User: The target is a type II toxin-antitoxin system HicA family toxin from unclassified Hyphomicrobiales.

Target sequence: MRGNPRADWTINDIKRVCNQIGLTCASPTRGSHYVVSGPLCEGALTIPFRRPIKPIYIKNFVNLAEMHIQKASETENAQNGKEGR

Starting minibinder: PSKKEIYDAQEAVVMLLNAFFLAAQRIKSSGSKSLARIFLKALEKDFPKMIRRFRSLANSRPGDLDLQADLKLREKQFREIKSIFEKVINAN

The two are predicted to dock like this:
């Protein structure tokens, strides 16, 4: 039995943001953590199965999300060619 | 060893790896070889110290499959982050 819907509401916010911006938040079959990864980064960020999620892990996630959004924007601009702004 | 002892030891490793993971993404983007060398040296100094306690606790419970998977993942993350810095250092 993995996760408690009421106890998971903060991780549910992380998952929602990941879905909106193109990151993946998953829990491996074995272990005690969530893994946040994305197509524009190598490796992954770890968020332990603690409730509430400690502020440091939220800060780490926001940093990754901001970098992902920036990299996605830069990738789109490069693909749209040299005529774009 | 208590569950809290194990959890605290792993959390210390996770906090370190998350910090270096984020730094590695930024350094990969900037391409700064000097920062990559500084951060790689720090990672190689700090990770062995931080993982030592967690590894010892995990090895004391070899039948705990979640704990074993967690240990393997932390060591994999270390190698992945190190590889990012090395790619920057060796790039051209």
């Amino acid at each position: 039995m993995r996760g408690n819907p009421r106890a998971d509401w903060t991780i549910n916010d992380i998952k929602r943001v990941c879905n909106q911006i193109g990151l993946t938040c998953a829990s491996p079959t074995r272990g005690s953590h969530y893994v946040v990864s994305g197509p524009l980064c190598e490796g992954a960020l770890t968020i332990p199965f603690r409730r509430p999620i400690k502020p440091i892990y939220i800060k780490n996630f926001v940093n990754l999300a901001e970098m992902h959004i920036q990299k996605a924007s830069e990738t789109e601009n490069a693909q749209n060619g040299k005529e774009g702004r | 060893p208590s569950k809290k002892e194990i959890y605290d030891a792993q959390e210390a490793v996770v906090m370190l790896l998350n910090a270096f993971f984020l730094a590695a993404q930024r350094i990969k983007s900037s391409g700064s070889k000097s920062l990559a060398r500084i951060f790689l040296k720090a990672l190689e100094k700090d990770f062995p110290k931080m993982i030592r306690r967690f590894r010892s606790l995990a090895n004391s419970r070899p039948g705990d499959l979640d704990l074993q998977a967690d240990l393997k993942l932390r060591e994999k993350q270390f190698r992945e982050i190190k590889s990012i810095f090395e790619k920057v250092i060796n790039a051209n």

Model: Every structure and binding effect here is computed, not measured.

User: The first trial changes the binder's glutamate 11 to glutamine, leucine 22 to lysine and leucine 65 to arginine. On the target, Glu11 bonds with Lys54 and Tyr57, Leu22 nestles among Leu45, Leu64 and Met67, and Leu65 touches Arg30. Does predicted binding improve?

Model: No, a large regression is predicted, with no reliable placement on the target. Losing a salt bridge and burying a charge could both contribute. The starting design remains the incumbent.

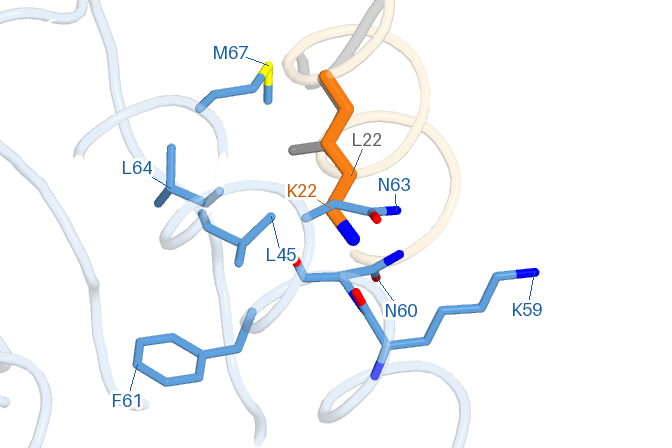
Leucine 22 to lysine, overlaid on the incumbent's pose near Leu45, Leu64 and Met67, with the old side chain gray, the new orange and target residues blue. Here and below, any dashes link polar atoms that lie close in one sampled model; the text goes by what most predictions agree on, which may be fewer bonds.

User: Do leucine 22 to methionine, leucine 65 to valine and alanine 69 to glutamate weaken or strengthen the modelled association? Ala69, like Leu65, touches the target's Arg30.

Model: They weaken it, by prediction. Met22 misses Met67 and both other positions leave Arg30, suggesting a looser fit at both sites.

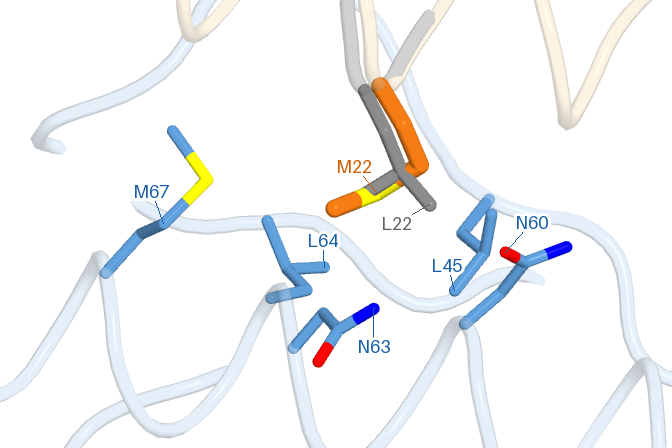
Leucine 22 to methionine, with target Leu45, Leu64 and Met67.

User: Are glutamine 10 to leucine, aspartate 66 to serine and glutamate 80 to aspartate expected to make a stronger binder? Asp66 hydrogen-bonds to the target's Gly31 backbone; Gln10 grazes Ser32, and Glu80 grazes Gly43.

Model: No, a much weaker one is predicted. Ser66 loses that bond, perhaps being too short, though the other edits may share responsibility.

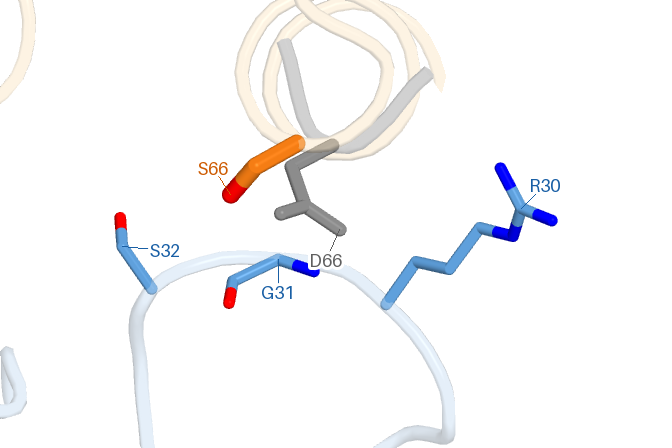
Aspartate 66 to serine, with target Arg30, Gly31 and Ser32.

User: Would computed binding suffer with valine 14 to glutamine, asparagine 18 to glycine and arginine 26 to lysine? On the target, Val14 touches Thr46 and Tyr57, Asn18 hydrogen-bonds to Asn60 and the Thr46 backbone, and Arg26 touches Met67.

Model: Yes, severely, in the prediction. Gln14 bonds to Tyr57 and Lys26 keeps Met67, but Gly18 loses both hydrogen bonds and may also destabilize the binder's first helix.

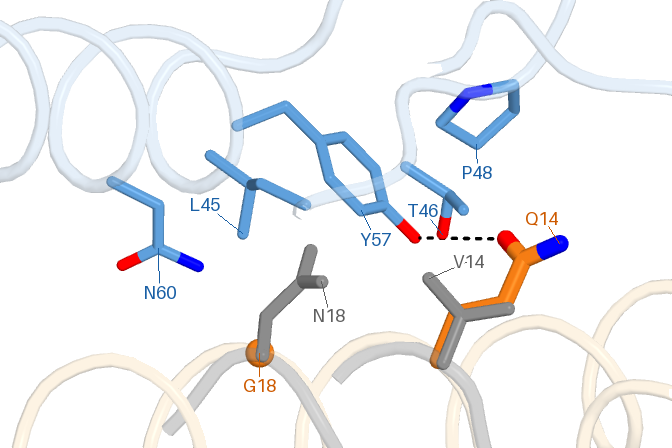
Valine 14 to glutamine and asparagine 18 to glycine, with target Thr46, Tyr57 and Asn60.

User: Would alanine 69 to leucine, aspartate 70 to tyrosine and lysine 87 to isoleucine loosen the modelled grip? Ala69 meets the target's Arg30, Asp70 hydrogen-bonds to Ser32 and His33, and Lys87 pairs with Glu42.

Model: Yes, the predicted grip loosens greatly. Leu69 only skims Arg30, Tyr70 touches Ser32 without bonding, and the salt bridge disappears. Bulk probably substitutes poorly for these polar links.

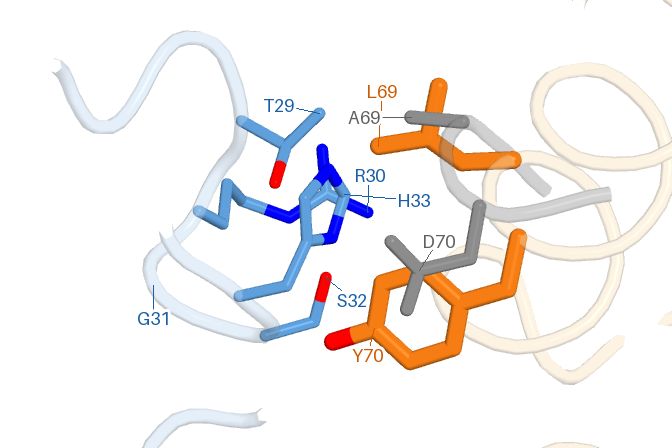
Aspartate 70 to tyrosine and alanine 69 to leucine, with target Arg30, Ser32 and His33.

User: Is the target predicted to be bound less tightly after phenylalanine 21 to glutamine? The ring rests against its Gly43, Ala44, Leu45 and Leu64.

Model: Yes, far less tightly, as modelled. Gln21 gains a bond to the Glu42 backbone but loses Leu64. That bond apparently cannot replace burying a large nonpolar ring.

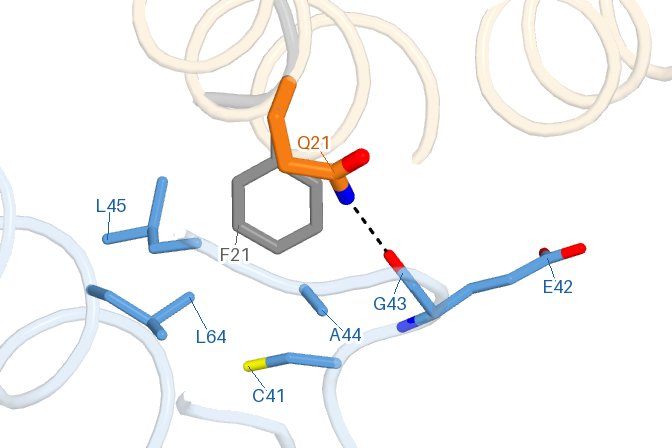
Phenylalanine 21 to glutamine, with target Glu42, Leu45 and Leu64.

User: Is aspartate 70 to leucine a predicted improvement? Asp70 lies against the target's Gly31–His33 stretch.

Model: No, it is a large predicted regression. Leucine cannot form aspartate's hydrogen bonds, and the binder's Leu65 and Asp66 lose their contacts too, suggesting that Asp70 anchors this part of the third helix.

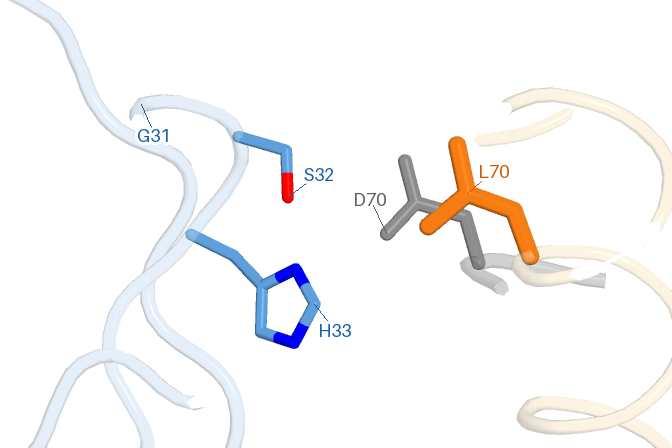
Aspartate 70 to leucine, with target Gly31, Ser32 and His33.

User: Do glutamate 11 to valine, alanine 69 to valine and isoleucine 84 to arginine weaken or strengthen the computed association? The originals contact the target's Lys54 and Tyr57, Arg30, and Glu42, respectively.

Model: They are predicted to weaken it greatly, leaving no dependable pose. Valine cannot pair with Lys54, one possible cause.

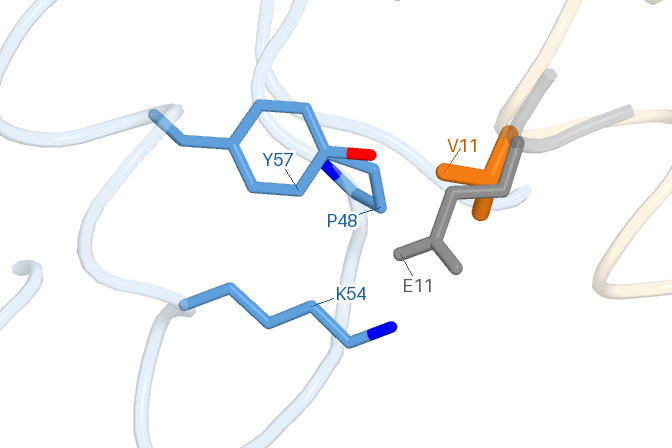
Glutamate 11 to valine, overlaid on the incumbent's pose near target Lys54 and Tyr57.

User: Is the binder expected to be stronger with valine 14 to histidine, asparagine 18 to tyrosine and leucine 65 to aspartate? Val14 and Asn18 both meet the target's Thr46, and Leu65 meets Arg30.

Model: No, much weaker by prediction, and its placement is uncertain. Two new rings on adjacent helical turns may crowd the interface.

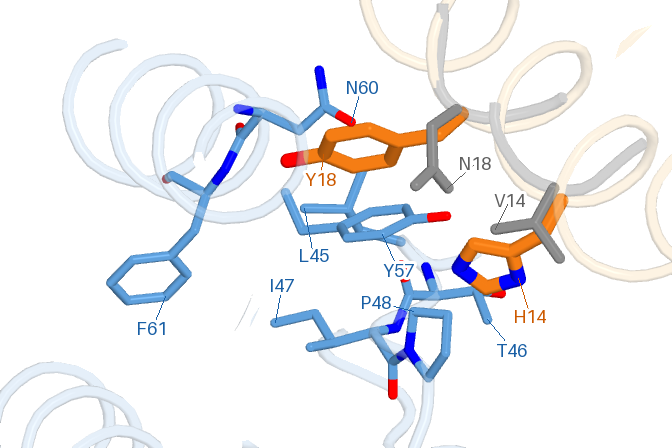
Asparagine 18 to tyrosine and valine 14 to histidine, overlaid on the incumbent's pose near target Thr46, Tyr57 and Asn60.

User: Would modelled binding suffer from asparagine 18 to leucine alone? Besides its hydrogen bonds, Asn18 touches the target's Leu45.

Model: Yes, predicted binding suffers badly, with no convincing pose. Leucine is similar in size, so the missing amide probably matters: the Thr46 backbone would be covered without a bonding partner.

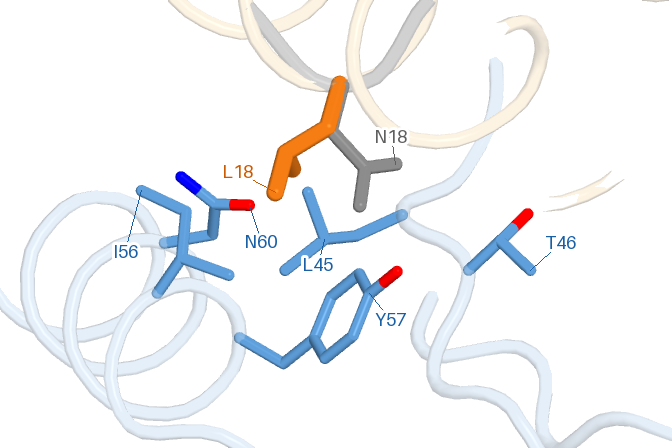
Asparagine 18 to leucine, overlaid on the incumbent's pose near target Leu45, Thr46 and Asn60.

User: Would glutamate 11 to aspartate, asparagine 18 to serine and aspartate 70 to leucine loosen the predicted grip? The originals hydrogen-bond to the target's Tyr57, Thr46 and Ser32, respectively.

Model: Yes, the modelled grip loosens sharply and the pose is unresolved. Leu70 is damaging by itself, so this says little about the two shortened side chains.

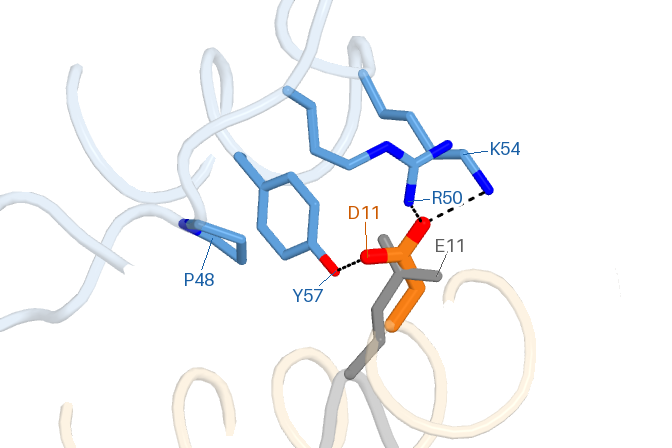
Glutamate 11 to aspartate, with target Arg50, Lys54 and Tyr57.

User: Is the target expected to be held less tightly after methionine 15 to leucine? Met15 leans on its Tyr57.

Model: No, more tightly, by prediction, and this becomes the incumbent. Leu15 touches both Ile56 and Tyr57; its branched, less flexible side chain probably fits that nonpolar surface better. The binder's Arg26 also gains a bond to the target's Asn63.

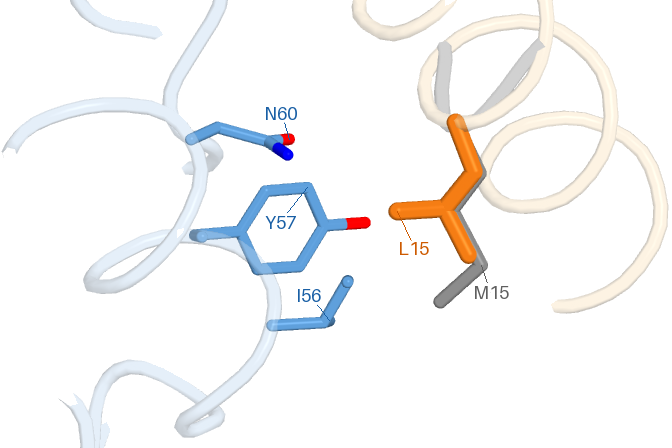
Methionine 15 to leucine, with target Ile56 and Tyr57.

User: Do asparagine 18 to glutamine, serine 29 to glutamate and arginine 74 to glutamine improve on it? Asn18 bonds to the target's Thr46 and Asn60, Ser29 to Lys71, and Arg74 to Thr46.

Model: No, predicted binding is neither better nor worse, so the incumbent stays. Gln18 keeps both bonds, supporting the need for an amide. Glu29 pairs with Lys71 but nears the target's Glu74, and the binder's Gln74 loses contact, so gains and losses may cancel.

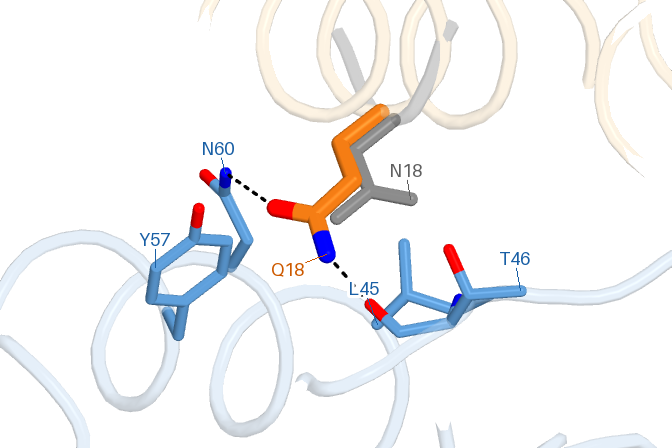
Asparagine 18 to glutamine, with target Thr46, Tyr57 and Asn60.

User: Do glutamine 25 to histidine, arginine 26 to glutamate and arginine 74 to glutamine weaken or strengthen the modelled association? Gln25 touches the target's Cys41 and Met67 and bonds to the Glu42 backbone; Arg26 bonds to Asn63, and Arg74 to Thr46.

Model: They strengthen it in the prediction, and all three enter the incumbent. His25 keeps glutamine's contacts and adds a bond to Lys71, while Glu26 and Gln74 largely leave the interface. The histidine is a plausible contributor, but no trial isolates it.

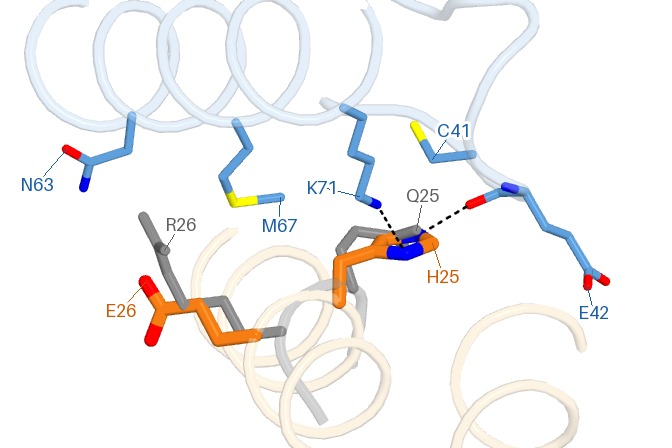
Glutamine 25 to histidine and arginine 26 to glutamate, with target Glu42, Met67 and Lys71.

User: Is leucine 65 to isoleucine predicted to make a stronger binder? Leu65 still touches the target's Arg30.

Model: No, it is expected to bind about as well and is not kept. Ile65 preserves the contact, so either shape seems adequate.

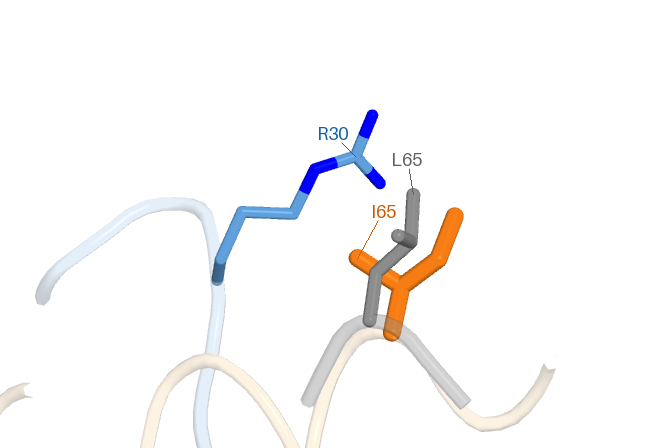
Leucine 65 to isoleucine, with target Arg30.

User: Would computed binding suffer with glutamine 77 to isoleucine? Gln77 now hydrogen-bonds to the target's Ala44 backbone.

Model: No, predicted binding holds steady, as does the incumbent. Ile77 only brushes Ala44 and Thr46, but the binder's Gln74 picks up a bond to Thr46, possibly compensating.

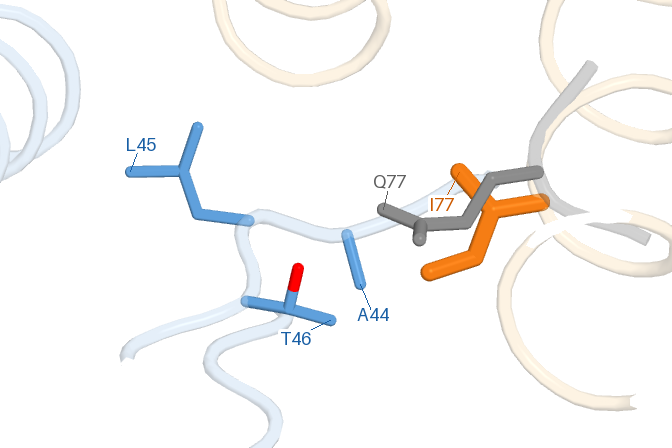
Glutamine 77 to isoleucine, with target Ala44, Leu45 and Thr46.

User: Would glutamate 26 to tyrosine, glutamate 80 to methionine and lysine 87 to glycine loosen the predicted grip? Glu26 grazes the target's Met67, Glu80 touches Gly43, and Lys87 pairs with Glu42.

Model: No, the computed grip stays the same, and none is kept. Tyr26 settles against Met67 and Met80 retains Gly43. The lost salt bridge is either minor or offset.

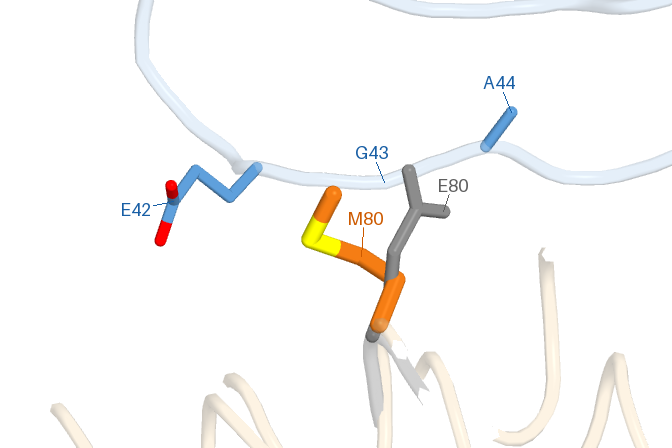
Glutamate 80 to methionine, with target Glu42, Gly43 and Ala44.

User: Is the target predicted to be bound less tightly after phenylalanine 21 to tyrosine, leucine 22 to phenylalanine and serine 29 to tryptophan? Phe21 covers its Leu45 and Leu64, Leu22 touches Asn60, Asn63 and Leu64, and Ser29 skims Lys71.

Model: Yes, less tightly, as modelled. Tyr21 loses Leu45, although Phe22 reaches Leu45 and Met67, and Trp29 meets Met67 and Lys71. The contacts don't clearly explain the decline.

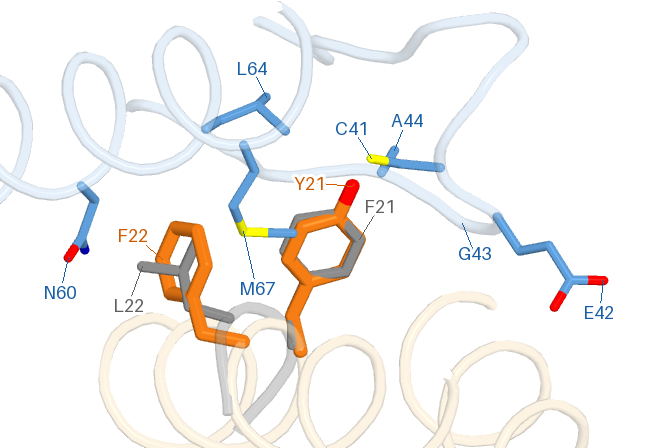
Phenylalanine 21 to tyrosine and leucine 22 to phenylalanine, with target Gly43, Leu64 and Met67.

User: Which design is best overall, and what does this target want?

Model: The incumbent carrying Leu15, His25, Glu26 and Gln74 is best. It has a confidently modelled interface and is predicted to bind far better than the start.

Final sequence: PSKKEIYDAQEAVVLLLNAFFLAAHEIKSSGSKSLARIFLKALEKDFPKMIRRFRSLANSRPGDLDLQADLKLQEKQFREIKSIFEKVINAN

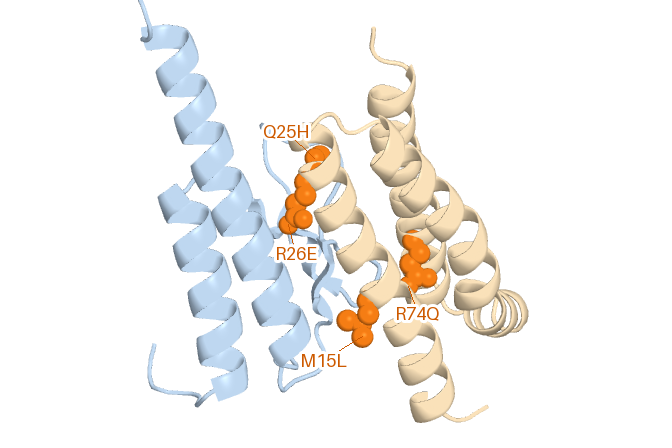
The final complex, with the target pale blue, the binder pale orange and changed side chains as orange spheres.

On the binder's first helix, the predictions favor leucine at 15 against the target's Ile56 and Tyr57, an amide at 18 for the Thr46 backbone, and phenylalanine at 21 over Leu45 and Leu64. On the third helix, they favor aspartate at 70 beside Ser32. Evidence from combined edits also supports Glu11 opposite Lys54, Leu22 against Leu64, His25 between Glu42 and Lys71, and Asp66 at Gly31.

Binder positions 26, 74, 77, 80 and 87 look more forgiving, and 65 accepts leucine or isoleucine. The predictions argue against nonpolar replacements at 18 or 70, a polar replacement at 21, and enlarging 21, 22 and 29 together.